Q: What is the target?

A: It is CutA, the periplasmic divalent cation tolerance protein from Sphingomonadales.

Q: The target's sequence is: MGRTCAGTARVSDNGAALIWCPFPDVESAKAAAQVLLEERLVACANIAPAMTSVFRYKDKVQSATEAGALFKTTGALLDAAIERLAALHPYDTPAISGWHADSAPQTTVGWLHDETVGGD

The starting design, a 74-residue minibinder, is: NKERRKLKAAIRAYRRYVAVRSKQERRYYKMKRKAGKSKKAQKALAEEKAVLRRMGRVMSDMAEDILRRRRQLQ

Predicted structure:
């Protein structure tokens, strides 16, 4: 994988990428995952069924129980998968975070490409 | 090589089409939440849902073409 200074090609486009997003419940996370997998924009989703979300709303710290989903895809598909997830998500402004993995085994990267429309 | 450039272009086209469908899908669900039971409102929902189904079939065909192109390069 080539890497150079500012203004260079993205080194992780051929590598792994991850997306984290909370959901109101497991069933909504499964529904979004089903669509993303069927459309071959992600290779899998790991769903944590219960987590405590803590946040500030109108100057008060509040909490709720949510599900968390970790989606795995290729670097080339990261932005497209995020955009699609935002459209599928039951919240109007879901807290979606995505990032390129700094490294992953070649077998993992190969599997991500095999299960998606891939990229370069 | 020429075939790898065609594959990359197909993937980019797929990504753009996904974006277009996502906008259409958001519009449909907004309409559905606000729709009354009138014949006019229900007809509009059905027409929009038919568009989404057609777009889904196009996306499936595009994804299958991408997978086929990738296999041919192996």

Where do they meet?

A: The target's site includes Glu39, Arg40 and Leu41, a helical stretch carrying Ala80, Arg84 and Ala87, and the C-terminal segment from His113 to Asp120. The binder faces it with two helices. All structures and binding outcomes here come from computation, not measurement. Each mutant is compared with the parent, meaning the best design so far.

Q: What does R26A do to the binder?

A: It is predicted to diminish binding. Arg26, in the first helix, rests against the target's Ala87, and with alanine the model finds no dependable placement for the binder. The long side chain may help seat this design.

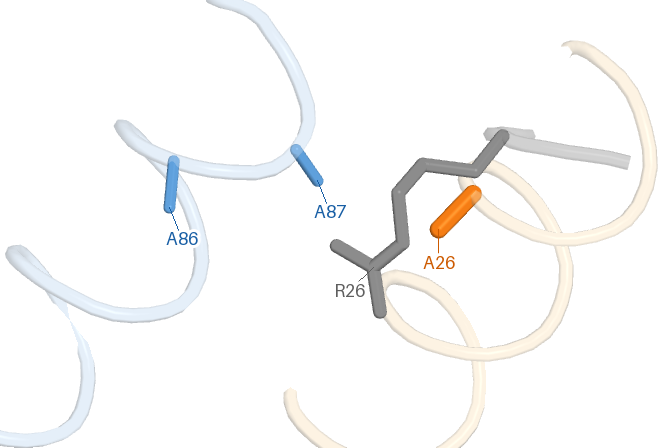
R26A near the target's Ala86 and Ala87, with the old side chain gray, the new one orange and target residues blue. Throughout, dashed lines are the polar contacts of just the one model drawn; the text follows the consensus of the predictions, so the two can differ.

Q: And M59K, in the second helix?

A: This mutant comes out behind in the prediction. Met59 lies against the target's Glu39. Lysine might be expected to suit an acidic neighbor, but the binding mode becomes uncertain, so positive charge alone seems insufficient here.

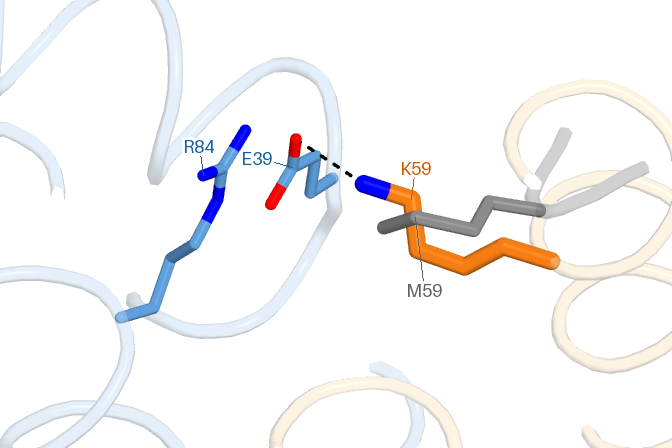
M59K with the target's Glu39 and Arg84.

Q: How does R26F fare?

A: It is inferior by the score. Phenylalanine offers bulk where arginine meets the target's Ala87, yet no reliable arrangement emerges. A rigid ring apparently cannot replace the flexible, charged chain in this parent.

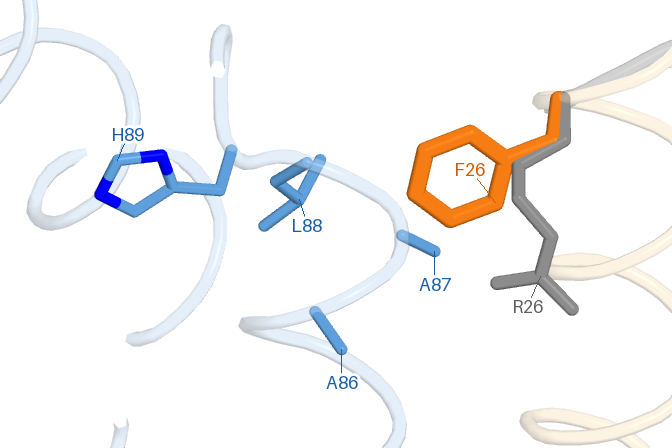
R26F overlaid on the parent's pose, near the target's Ala86, Ala87, Leu88 and His89.

Q: What about S22L?

A: The change is predicted to diminish binding. Ser22, in the first helix, hydrogen-bonds to the target's Arg84. Leucine is larger and has no hydroxyl to make that bond, which may be why the modelled complex becomes doubtful.

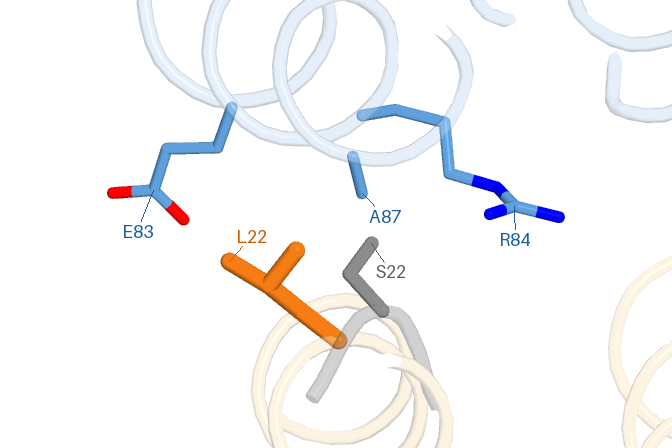
S22L with the target's Glu83, Arg84 and Ala87.

Q: What happens with R53K?

A: It comes out ahead in the prediction and becomes the parent. Neither arginine nor lysine keeps up any contact with the target from this spot in the second helix. Elsewhere, the binder's Arg70 trades a hydrogen bond to the target's Val117 backbone for one to the Asp114 backbone. The contacts do not really explain the gain.

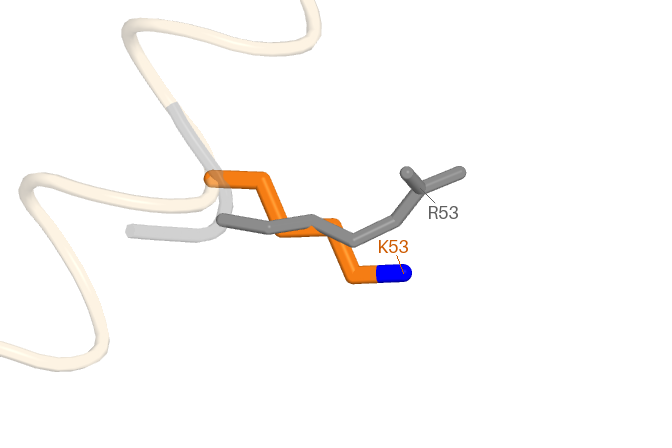
R53K, with no target residue near enough to draw.

Q: What does M59L give?

A: A mutant far inferior by the score. Methionine's contact with the target's Glu39 gives way to an unresolved binding mode. Leucine is shorter and branched, and may fit poorly beside the glutamate.

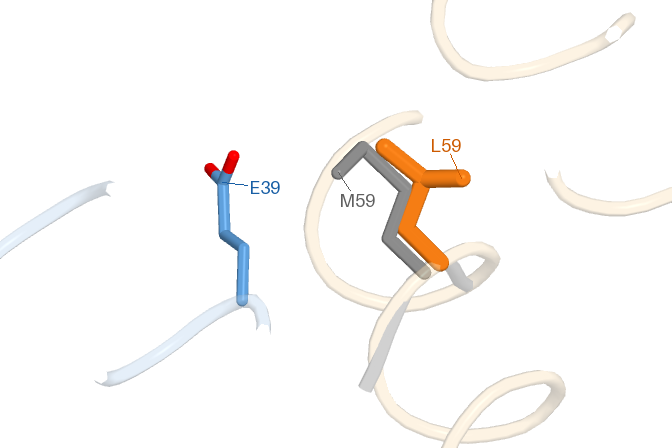
M59L overlaid on the parent's pose, beside the target's Glu39.

Q: And K8L?

A: It comes out about level in the prediction, so Lys8 stays. Both side chains lean on the target's Asp120 from early in the first helix, which suggests that the positive charge contributes little.

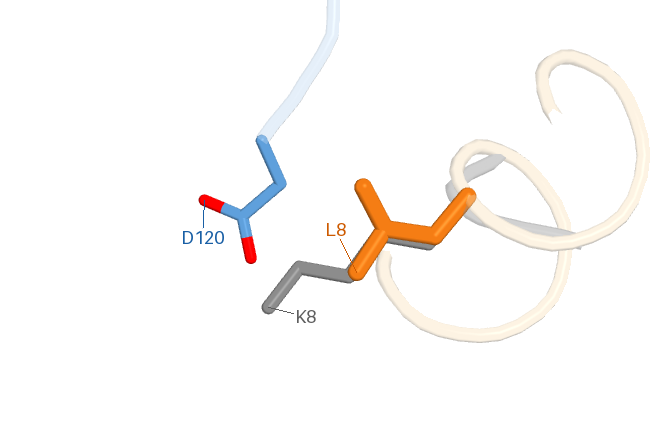
K8L beside the target's Asp120.

Q: How does R15T compare?

A: It is predicted to boost binding greatly, and it is carried forward. Arg15, in the first helix, lies against the target's Leu77 and Ala80, while threonine keeps only Ala80. The binder's Val18 also loses touch with the target's Leu41, and its Arg21 gives up a salt bridge to Glu39. Lost contacts do not account for a gain, but a compact side chain may fit this nonpolar patch better than a long, charged one.

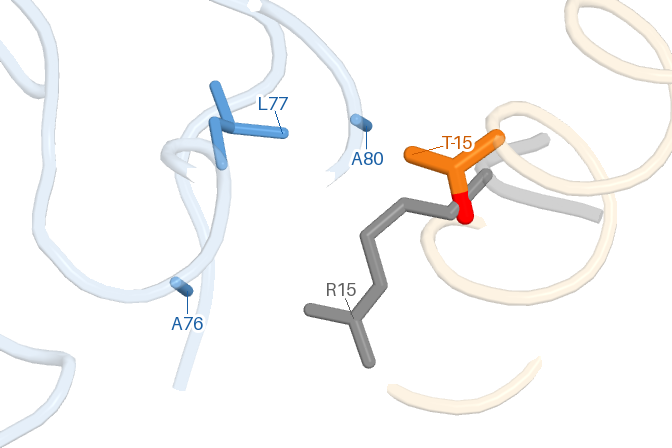
R15T with the target's Ala76, Leu77 and Ala80.

Q: What follows from V18A?

A: It comes out far behind in the prediction. Val18, in the first helix, presses against the target's Arg84, and the alanine mutant has no trustworthy docked position. Trimming the side chain probably leaves a gap.

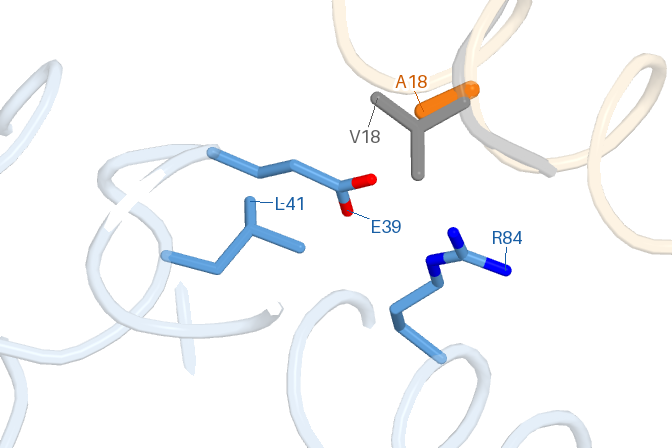
V18A overlaid on the parent's pose, near the target's Glu39, Leu41 and Arg84.

Q: What about R70E, late in the second helix?

A: Binding is predicted to diminish sharply. Arg70 hydrogen-bonds to the backbone of the target's His113 and Thr116, and with glutamate the model cannot settle on a complex. Arginine can donate hydrogen bonds to backbone carbonyls, whereas a carboxylate cannot, and the target's nearby Asp114 may repel it.

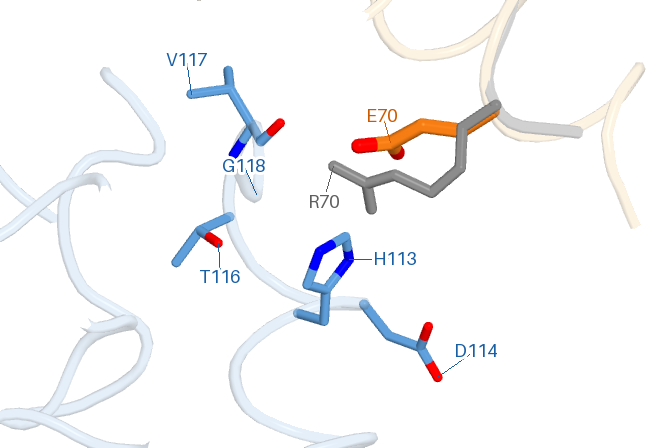
R70E overlaid on the parent's pose, near the target's His113, Asp114 and Thr116 to Gly118.

Q: And T15S?

A: By the score, it is far inferior. Threonine sits against the target's Ala80, but serine only grazes Ala80 and Leu77. The binder's Tyr14 and Val18 pick up the target's Leu41, and its Arg33 forms a salt bridge with Asp92. Meanwhile, its Lys8 leaves Asp120 and its Ser22 loses the hydrogen bond to Arg84. Threonine's methyl group seems to matter: arginine may be too large here and serine too small.

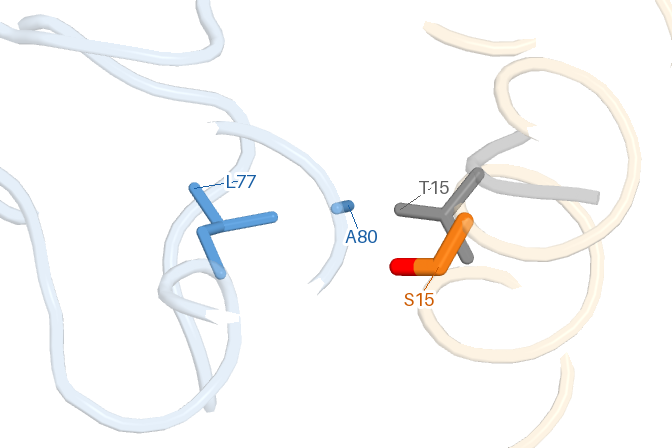
T15S with the target's Leu77 and Ala80.

Q: What is the effect of E25H?

A: The prediction puts it far behind. Glu25, in the first helix, forms a salt bridge with the target's Arg84. Histidine lacks the negative charge, and the binder's placement becomes unreliable, suggesting that this pairing helps anchor it.

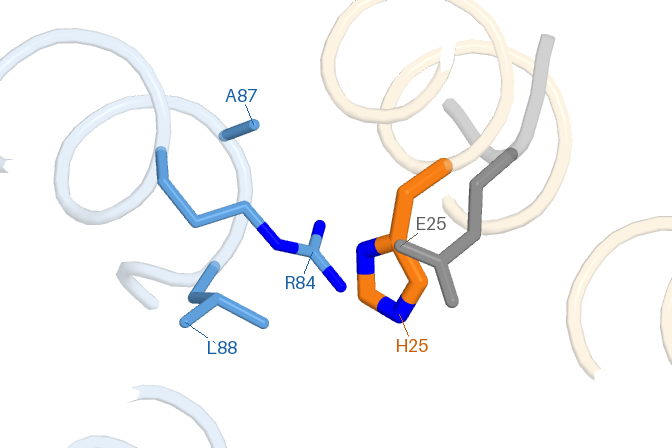
E25H with the target's Arg84, Ala87 and Leu88.

Q: How about I11Y?

A: It is predicted to diminish binding severely. Ile11, in the first helix, nestles against the target's Val117 and Gly119. Tyrosine keeps both and adds Gly118, so the contacts alone do not explain the loss. The ring may be an awkward fit against this loop.

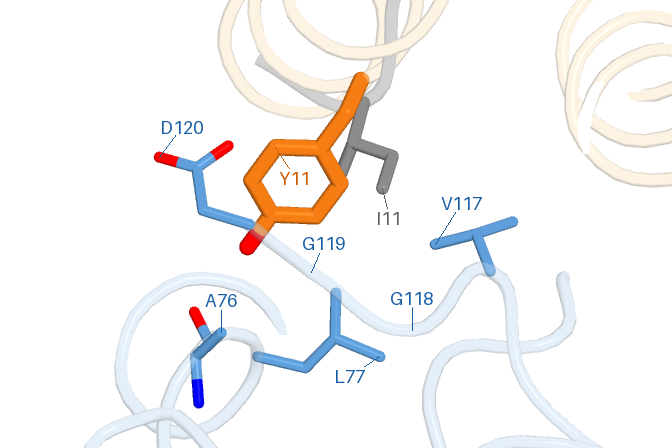
I11Y with the target's Ala76, Leu77 and Val117 to Asp120.

Q: Where does R70M land?

A: Far behind the parent in the prediction, with no convincing complex. Methionine is long but cannot reproduce arginine's hydrogen bonds to the target's His113 and Thr116 backbone. Since the neutral and acidic replacements both lose, those bonds are the likely requirement.

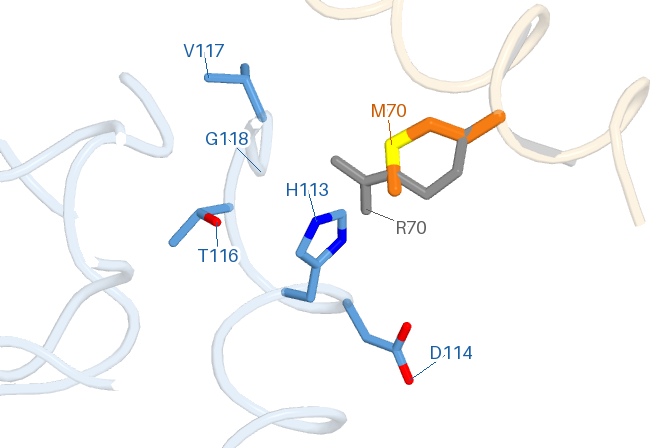
R70M overlaid on the parent's pose, near the target's His113, Asp114 and Thr116 to Gly118.

Q: And M59R?

A: It is superior by the score and becomes the parent. Arginine lies against the target's Glu39 as methionine does, and the binder's Arg21 regains its salt bridge with that glutamate. Arg59 shows no salt bridge of its own. Its reach and broad, flat tip may suit the spot better than lysine or leucine, although those changes are made on earlier parents, which clouds the comparison.

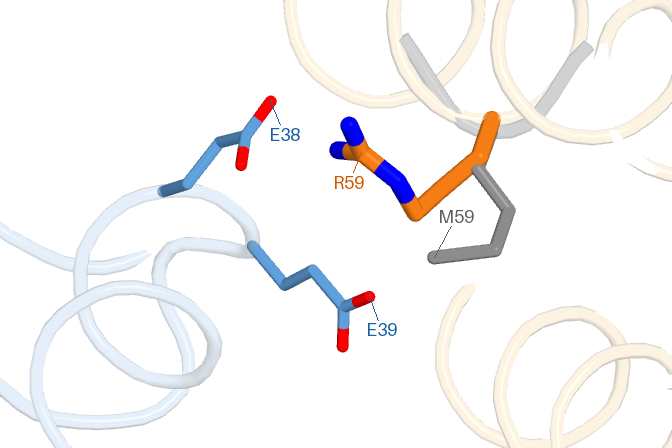
M59R with the target's Glu38 and Glu39.

Q: What does Y29N do?

A: It is predicted to diminish binding. Tyr29, in the first helix, has no lasting contact with the target, and asparagine just brushes the target's Ala87. That does not explain the loss, though asparagine is generally less favorable in helices.

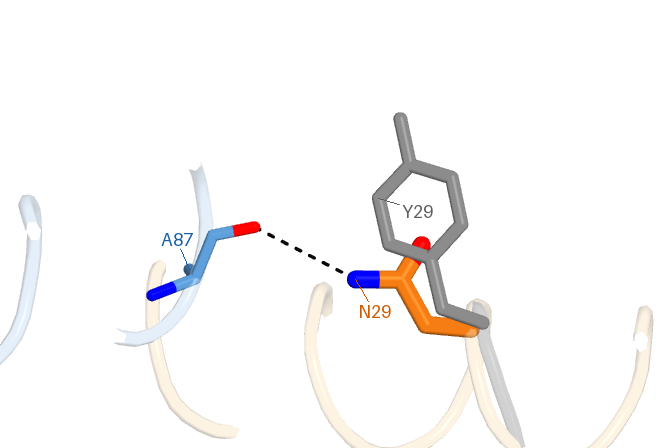
Y29N near the target's Ala87, with the parent overlaid on the mutant's pose.

Q: What about R26A on this parent?

A: It is roughly equal by the score, and Arg26 is retained. Alanine gives up the contact with the target's Ala87 at little apparent cost. The same change is a setback in the starting design, so the changes adopted since may make that contact dispensable.

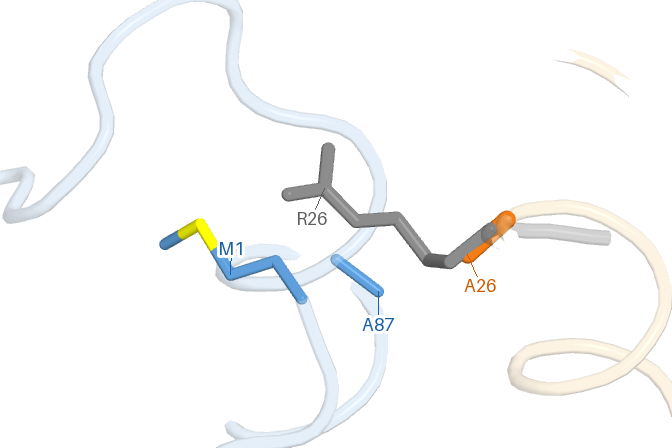
R26A with the target's Met1 and Ala87.

Q: And V18Q?

A: This mutant is far inferior by the score. Valine's contact with the target's Arg84 is replaced by an uncertain binding mode. Glutamine is longer and polar, so together with the alanine result, this points to a need for a medium-sized nonpolar side chain.

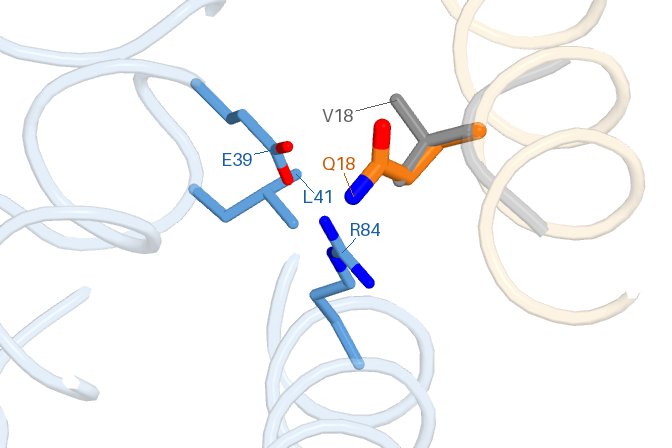
V18Q overlaid on the parent's pose, near the target's Glu39, Leu41 and Arg84.

Q: How does Y14W do?

A: Binding is predicted to diminish steeply. Tyr14, in the first helix, hydrogen-bonds to the target's Glu39 backbone and lies against Val117. With tryptophan, no dependable complex forms in the model. The larger ring lacks the hydroxyl and may also crowd the site.

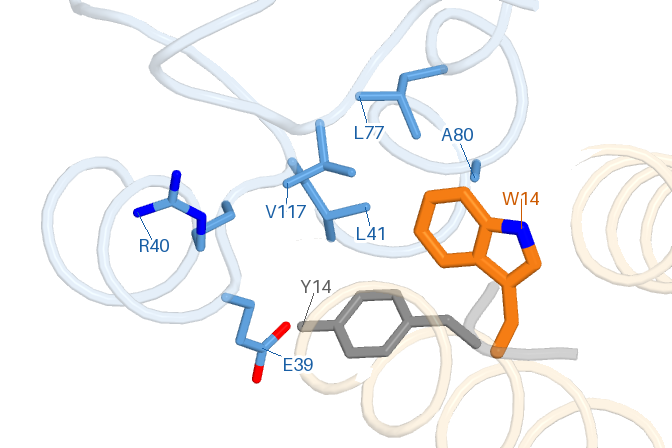
Y14W with the target's Glu39, Arg40, Leu41, Leu77, Ala80 and Val117.

Q: Which design is best overall?

A: The one combining R53K, R15T and M59R. It comes out far ahead of the start in the prediction, and its interface is modelled with confidence.

Its sequence is: NKERRKLKAAIRAYTRYVAVRSKQERRYYKMKRKAGKSKKAQKALAEEKAVLKRMGRVRSDMAEDILRRRRQLQ

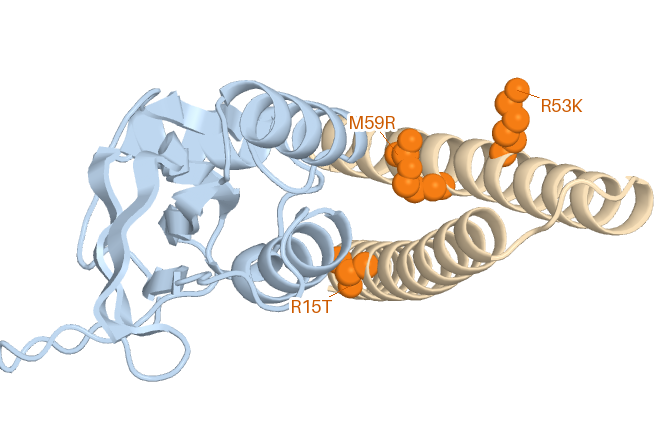
The whole final complex, with the target pale blue, the binder pale orange and the side chains that differ from the start as orange spheres.

Q: What does this target want from a binder?

A: Around the target's Arg84, the predictions favor an acid at binder position 25, a small hydrogen-bonding residue at 22 and a compact nonpolar one at 18. Against the target's Ala80, they favor threonine at 15 over both arginine and serine.

At the target's Glu39, they favor Tyr14 bonding to the backbone and Arg59 alongside, with the binder's Arg21 supplying a salt bridge. Along the target's C-terminal segment, they favor the binder's Ile11 against Gly119 and its Arg70 donating hydrogen bonds to the backbone. The binder's Ile66 and Leu67 also meet Val117 and Arg40, respectively, but are untested.

Binder position 8 tolerates leucine, and 26 tolerates alanine in the improved design. Away from steady contact, Lys53 and Tyr29 are preferred for unclear reasons. The predictions argue against larger rings at 11 and 14, shrinking 15 or 18, glutamine at 18, lysine or leucine at 59, and removing the polar groups that bond to the target from 22, 25 and 70.